This site on a bacterial RNA-binding protein poses a mixed chemical problem. One helical face is paved with alanine and glycine, so it offers shallow ground with few pockets to fill. Lysines and arginines crowd its rim, bringing positive charge and long, mobile side chains. Beside the helices, a strand runs into a loop whose backbone can still form hydrogen bonds. A binder has to cover the flat part, live with the charge and satisfy the backbone. The binder here is a nanobody, a single antibody domain that makes contact through three loops, CDR1, CDR2 and CDR3. All structures and binding effects described below are computed predictions, not measurements.

Target, the RNA-binding protein: MTSENYLSQTRELAGVPVNVTSYKIGDRFYCHVSSVDPGATIARVEAASSAAAETLALGKAAARLSGKRG

Starting nanobody: QVQLVESGGGLVQPGGSLRLSCVASGFTSSDYLMNWFRQAPGKEREFVAGVYSEYSYTYYADSVKGRFTVSRDDAKNTVYLQMNSLKPEDTGVYYCKRVDDKSPEPLWGQGTQVTVSS

Backbone model:
Amino acid sequence: MTSENYLSQTRELAGVPVNVTSYKIGDRFYCHVSSVDPGATIARVEAASSAAAETLALGKAAARLSGKRG
Amino acid sequence: QVQLVESGGGLVQPGGSLRLSCVASGFTSSDYLMNWFRQAPGKEREFVAGVYSEYSYTYYADSVKGRFTVSRDDAKNTVYLQMNSLKPEDTGVYYCKRVDDKSPEPLWGQGTQVTVSS
């Protein structure tokens, strides 16, 4: 399978610059949030739509950046 | 089968308080995000506040920080919005919106009217 609908953009989340990367493989949608520097993954989510994946990944990343982890 | 139902809206004077409830039923995912939005007449829906299920992480629009608080009661499948120090600009229909990893589309409730007027 190859990725489709690849999109990557830089945003600021909780004062931290992050890269938000979205793509599709088959009928599943993925979103990764990583720090711009040093480039570490903060959160990744698989979901049933692109919008759901992005929304959840941003939420998870924000929670983790605030120092709240389970 | 799945639904969200808001309640707790009403008419209140400036400076007053209201607590809104959003009751969820039929959902199977525990990994979710629940946001409150509001819509004033003639305007688009705007984000107010929300919670991400992991750690019950809450977040707020700048216009409501310090006045509104989101909380959860998982036993009742309910998310609350406590609104204090209400202002006329808080007037609108308040909707809850759920996003989870199982559903391709977000689900919206029907809304509850909040009116802040002297």

Residues are numbered sequentially along each chain, not by an antibody scheme. In the starting model, binder CDR2 lays three tyrosines over the helical face: Y52 on target G59 and K60, Y55 on A63, K68, R69 and G70, and Y57 on A62, A63 and S66. In binder CDR3, V99 packs against target A52, T55 and L56, D101 pairs backbone to backbone with A48, and the backbone of P104 hydrogen-bonds to S49. This is the first running best.

## Y55P

The first design replaces binder Y55, in CDR2, with proline. It is strongly disfavored by the calculation, and the starting nanobody remains the running best. Y55 lies over target A63, K68, R69 and G70; with P55 the model no longer settles on a reliable placement. Proline is small and has no aromatic ring, which probably leaves this patch poorly covered.

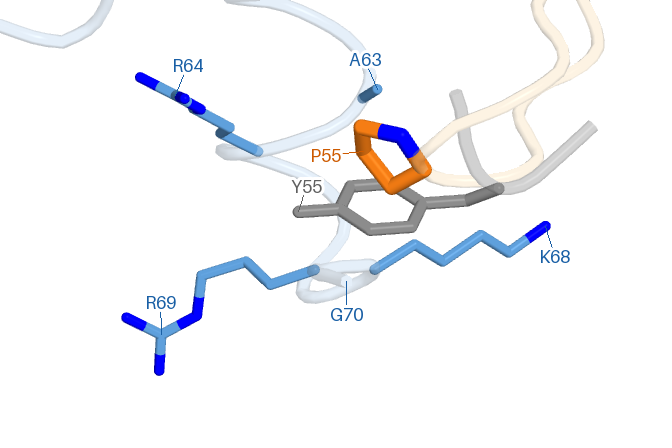
Close-up of Y55P laid onto the earlier design's pose, with the old side chain gray, the new one orange and target residues A63, R64, K68, R69 and G70 blue. Dashes in these pictures mark polar contacts in a single prediction; the text follows the consensus of the predictions, so the two can differ.

## Y57N

Here binder Y57, also in CDR2, becomes asparagine. Computed binding goes down, and the running best is unchanged. The tyrosine packs on target A62, A63 and S66, whereas N57 gives no trustworthy docked arrangement. Asparagine is smaller and more polar, so it likely offers less to a surface made largely of alanine.

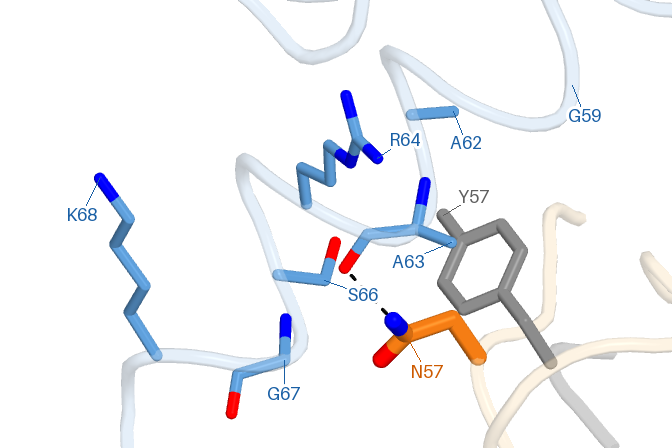
Close-up of Y57N with target residues G59, A62, A63, R64, S66, G67 and K68.

## D101Y

This design puts tyrosine in place of binder D101, in CDR3. It is far inferior by the score, so D101 stays. The aspartate packs on target A47 and shares a backbone-to-backbone hydrogen bond with A48; the tyrosine version has no dependable pose. A plausible reason is size: a bulky ring may not fit where the loop runs close to the target's backbone.

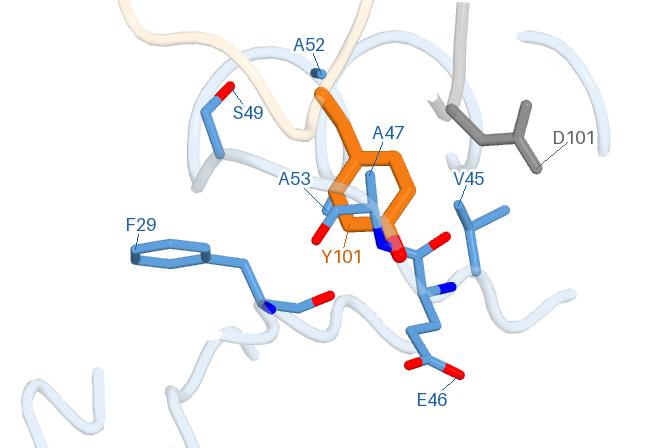
Close-up of D101Y laid onto the earlier design's pose, with target residues F29, V45, E46, A47, S49, A52 and A53.

## L33F/Y55Q

Two replacements come together: L33F in binder CDR1 and Y55Q in CDR2. The pair is much less likely to bind, by the model, and is not carried forward. L33 only grazes target T55, L56 and G59, while Y55 covers A63, K68, R69 and G70. Neither new residue is placed with confidence. Glutamine lacks tyrosine's ring, which may matter, but the pair cannot show which change does the harm.

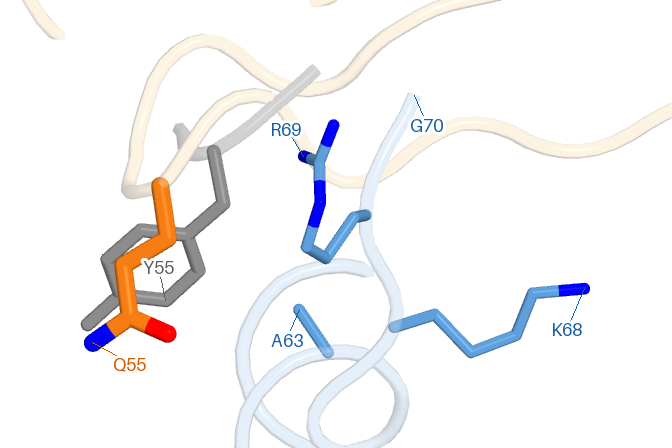
Close-up of Y55Q with target residues A63, K68, R69 and G70.

## Y55K/V99I

Binder Y55 becomes lysine while V99, in CDR3, becomes isoleucine. Computed binding drops sharply, and the running best stands. Y55 sits against target A63, K68, R69 and G70, and V99 against A52, T55 and L56; the model finds no convincing pose for the double variant. Lysine would bring positive charge towards K68 and R69, a likely source of repulsion, though the share owed to V99I remains unknown.

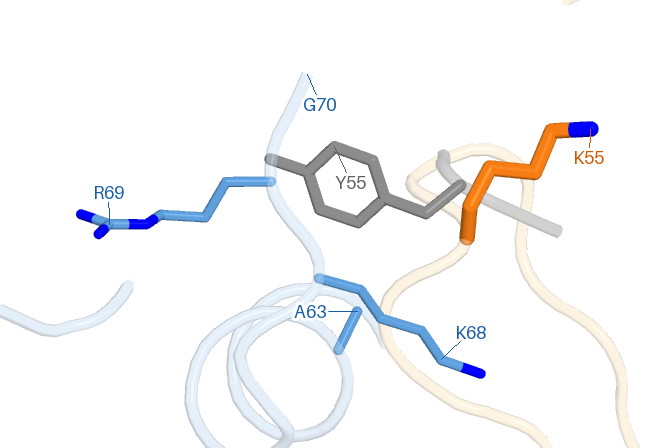
Close-up of Y55K laid onto the earlier design's pose, with target residues A63, K68, R69 and G70.

## Y55E

Now binder Y55 alone is replaced, by glutamate. The calculation disfavors this heavily, and the tyrosine is kept. On paper the acid suits target K68 and R69, yet its predicted placement is unreliable. The inference is that opposite charge does not make up for the aromatic surface that Y55 spreads over A63, K68, R69 and G70.

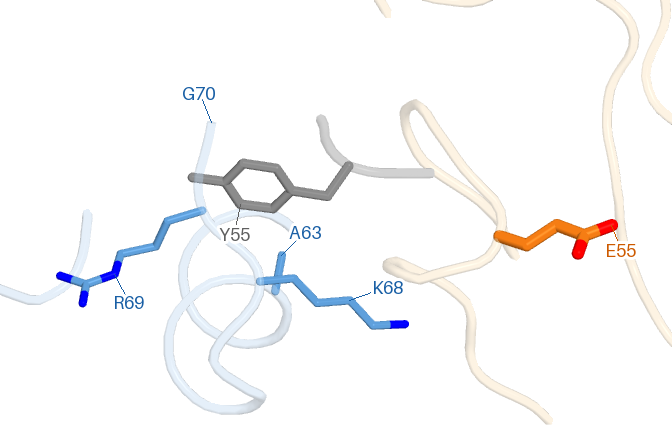
Close-up of Y55E laid onto the earlier design's pose, with target residues A63, K68, R69 and G70.

## Y52A

Binder Y52, in CDR2, is cut back to alanine. The result is far inferior by the score, and the running best does not move. Y52 packs on target G59 and K60; once it is alanine, the docked position becomes uncertain. Glycine has no side chain to contribute, so the binder probably has to supply the bulk here, and alanine has little.

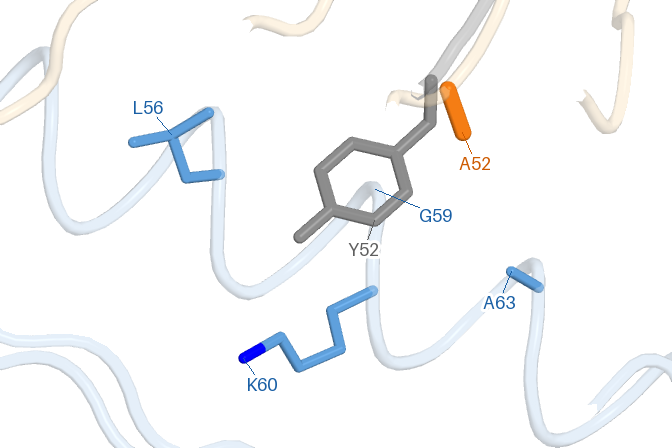
Close-up of Y52A laid onto the earlier design's pose, with target residues L56, G59, K60 and A63.

## D100N

This design changes binder D100, in CDR3, to asparagine. By the model it is much less likely to bind, and D100 is retained. The aspartate makes only slight contact with target A52 and L56, and the variant has no well-defined pose. The replacement removes a negative charge at nearly constant size, but the listed contacts do not explain so large a drop.

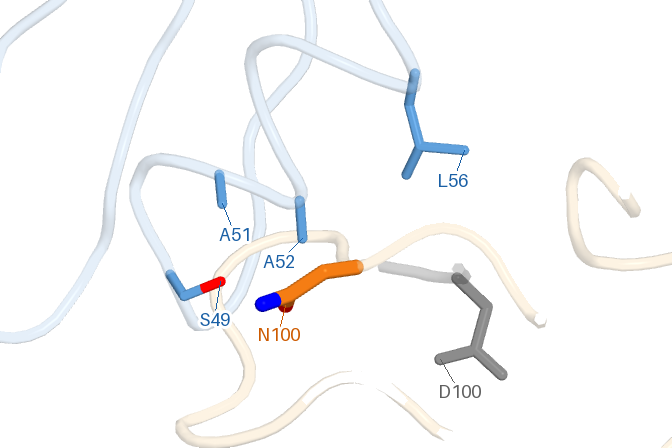
Close-up of D100N laid onto the earlier design's pose, with target residues S49, A51, A52 and L56.

## D101Q/S103L

Two CDR3 replacements are made at once: binder D101 to glutamine and S103 to leucine. Computed binding goes up, and this double variant becomes the running best. Q101 keeps the packing on target A47 and the backbone pairing with A48, and its side chain adds a hydrogen bond to the backbone of E46. L103 touches A48, S49 and A52 only lightly, much as S103 touched A48 and A52. The longer, uncharged glutamine may well help, but the pair does not separate the two contributions.

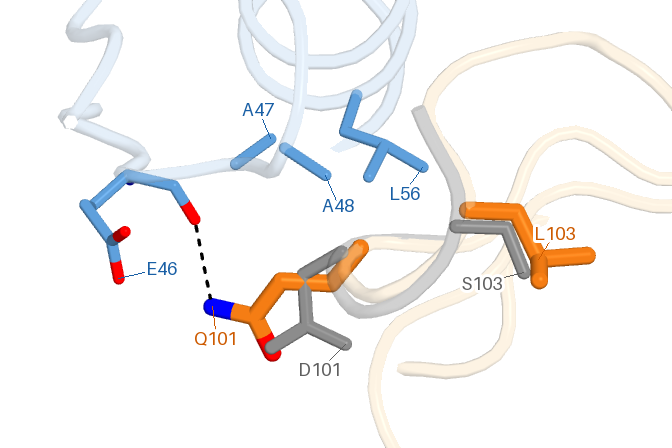
Close-up of D101Q/S103L with target residues E46, A47, A48 and L56.

## Q101L

Starting from the new running best, binder Q101 becomes leucine. The calculation disfavors it by a wide margin, so Q101 remains. Glutamine holds the backbone of target E46 through its side chain, besides packing on A47 and pairing with A48; with leucine, no firm pose emerges. Leucine is similar in size but cannot form a side-chain hydrogen bond, which suggests that polarity matters here.

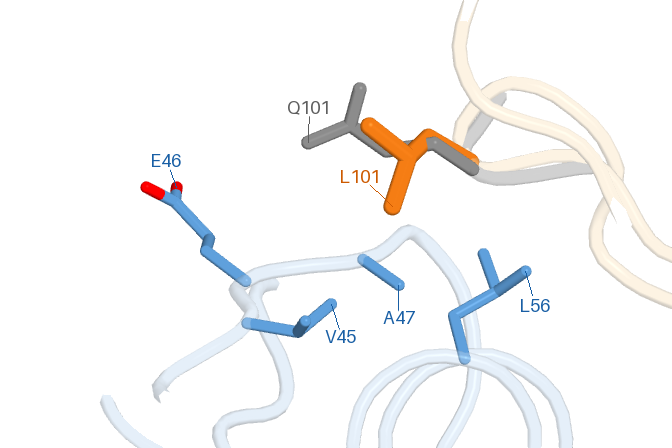
Close-up of Q101L with target residues V45, E46, A47 and L56.

## L33F/Y57F

L33F returns in binder CDR1, this time with Y57F in CDR2. The pair scores far lower than the running best, which is kept. L33 brushes target T55, L56 and G59, and Y57 packs on A62, A63 and S66; neither phenylalanine is confidently placed. Y57F removes only a hydroxyl, and L33F adds a rigid ring. Either could be at fault, and the contacts do not decide.

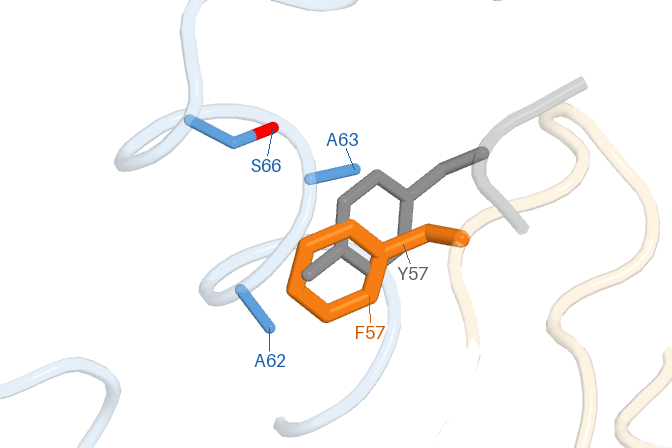
Close-up of Y57F with target residues A62, A63 and S66.

## Y32A/Y55N

Binder Y32, in CDR1, becomes alanine as Y55 becomes asparagine. This pair is inferior by the score and is set aside. In the running best, Y55 packs on target A63, R64 and K68, but N55 keeps no steady contact. Position 32 touches L56 lightly both before and after, while Y52 loses its packing on L56. The missing ring at 55 is a likely contributor, though not an isolated one.

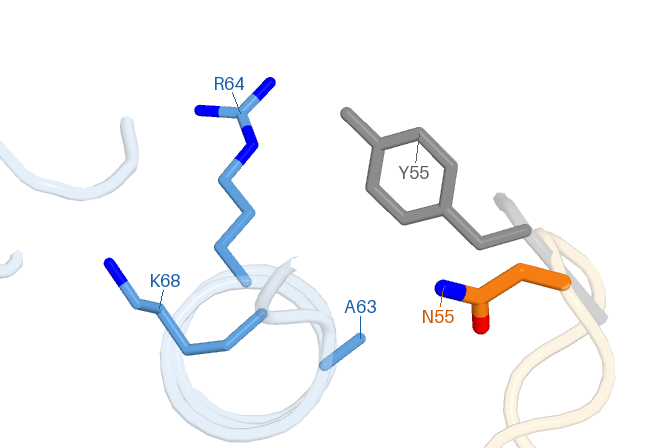
Close-up of Y55N with target residues A63, R64 and K68.

## L33M

Here binder L33, in CDR1, is replaced by methionine alone. The design is more likely to bind, by the model, and it becomes the running best. Leucine makes only light contact with target T55, L56 and G59, whereas M33 packs properly on T55. Methionine's longer, flexible side chain probably reaches the helix better.

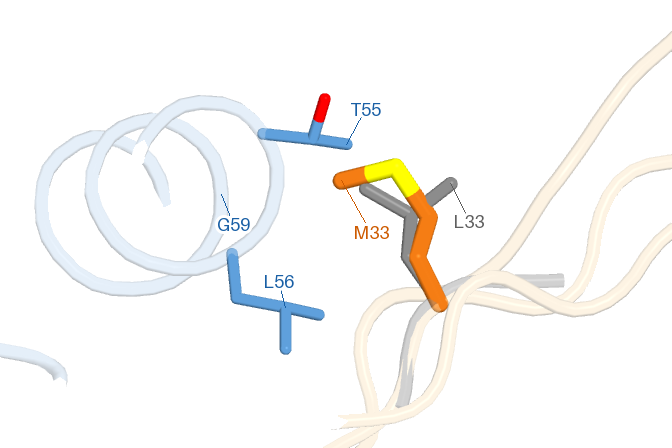
Close-up of L33M with target residues T55, L56 and G59.

## Y52F

Binder Y52 becomes phenylalanine, which keeps the ring and drops the hydroxyl. Computed binding goes down, and Y52 is retained. F52 still packs on target L56, G59 and K60, just as tyrosine does, while P104 in CDR3 loses its packing on A48. The hydroxyl may therefore be worth something, although the contacts at position 52 itself show no difference.

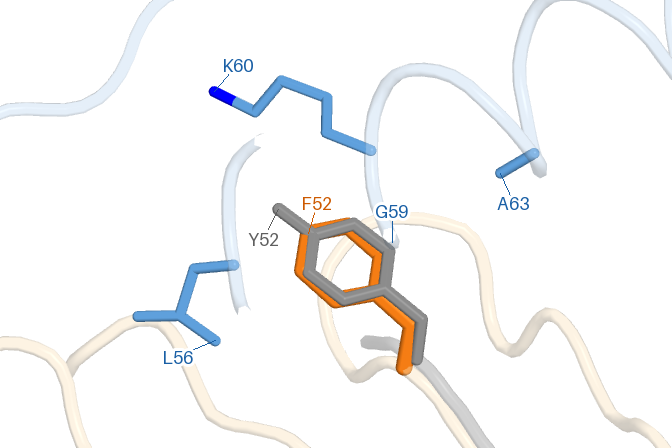
Close-up of Y52F with target residues L56, G59, K60 and A63.

## Y57L

Leucine takes the place of binder Y57 in CDR2. The score puts this design far behind the running best, which carries on unchanged. Tyrosine packs on target A62, A63 and S66; the leucine variant has no settled pose. Leucine is greasy but smaller and not aromatic, so hydrophobic character alone seems insufficient here.

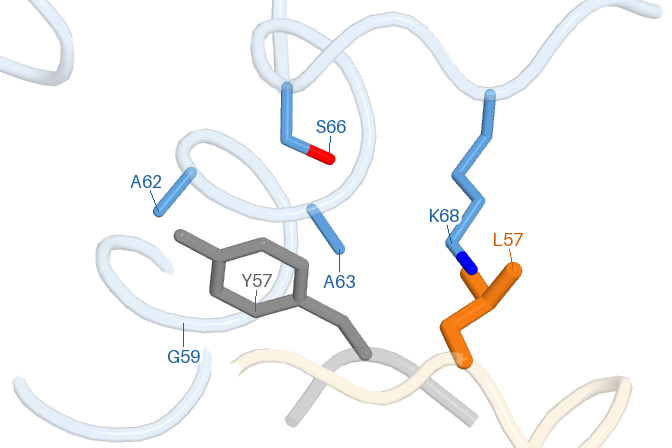
Close-up of Y57L with target residues G59, A62, A63, S66 and K68.

## D31L

Binder D31, in CDR1, is exchanged for leucine. The calculation favors the change, and the design becomes the running best. D31 forms a salt bridge with target K60; L31 gives that up and packs on V45 and L56. Elsewhere, Y52 gains a hydrogen bond to the backbone of L56, and Y55 gains one to R64 along with packing on R69. Against this, E54 loses its salt bridge with R64, and P104 its packing on A48. Burying a hydrophobic side chain probably outweighs an exposed charge pair.

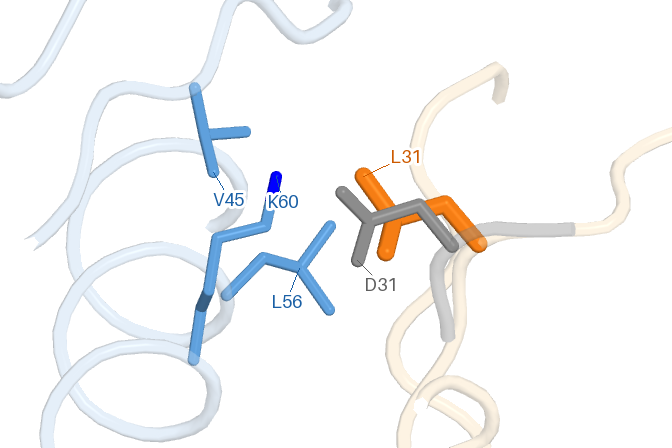
Close-up of D31L with target residues V45, L56 and K60.

## What this site asks for

The last running best is the best design overall, and by the score it is far superior to the starting nanobody. It carries D31L, L33M, D101Q and S103L, and its predicted interface is held with moderate confidence.

Final nanobody: QVQLVESGGGLVQPGGSLRLSCVASGFTSSLYMMNWFRQAPGKEREFVAGVYSEYSYTYYADSVKGRFTVSRDDAKNTVYLQMNSLKPEDTGVYYCKRVDQKLPEPLWGQGTQVTVSS

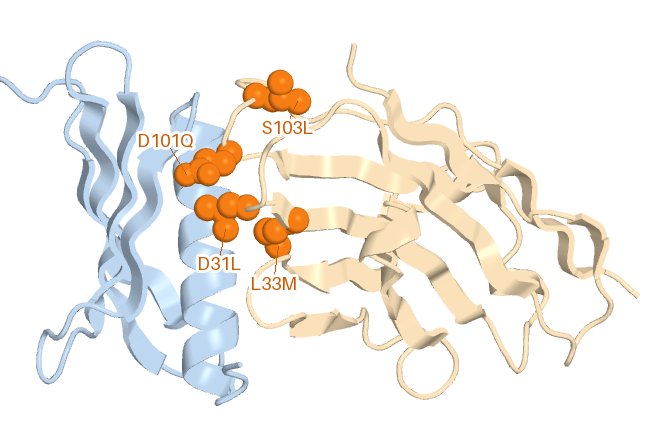
The whole final complex, with the target pale blue, the binder pale orange and the side chains that differ from the start shown as orange spheres.

The predictions favor tyrosine at binder positions 52, 55 and 57, which together cover the target's helical face from L56 to R69. At 52, both alanine and phenylalanine score lower, so ring and hydroxyl both seem useful. At 55, proline and glutamate fail alone, and glutamine, lysine and asparagine fail in pairs; all lack the ring. At 57, asparagine and leucine fail alone, while phenylalanine is tested only beside L33F.

CDR1 is predicted to do best with flexible hydrophobic side chains: leucine at 31 against V45 and L56, and methionine at 33 against T55 and L56. Phenylalanine at 33 appears only in losing pairs, so it is suspect rather than excluded.

In CDR3, position 101 wants a side chain that can hydrogen-bond to the backbone of E46 without great bulk. Glutamine fits, although it arrived with S103L; leucine and tyrosine do not. D100 is best left alone, for reasons the contacts do not reveal. V99 packs on A52, T55 and L56, and its one replacement, isoleucine, was never tested by itself.

What the predictions advise against is trimming the tyrosines, or trusting charge alone to hold the basic rim.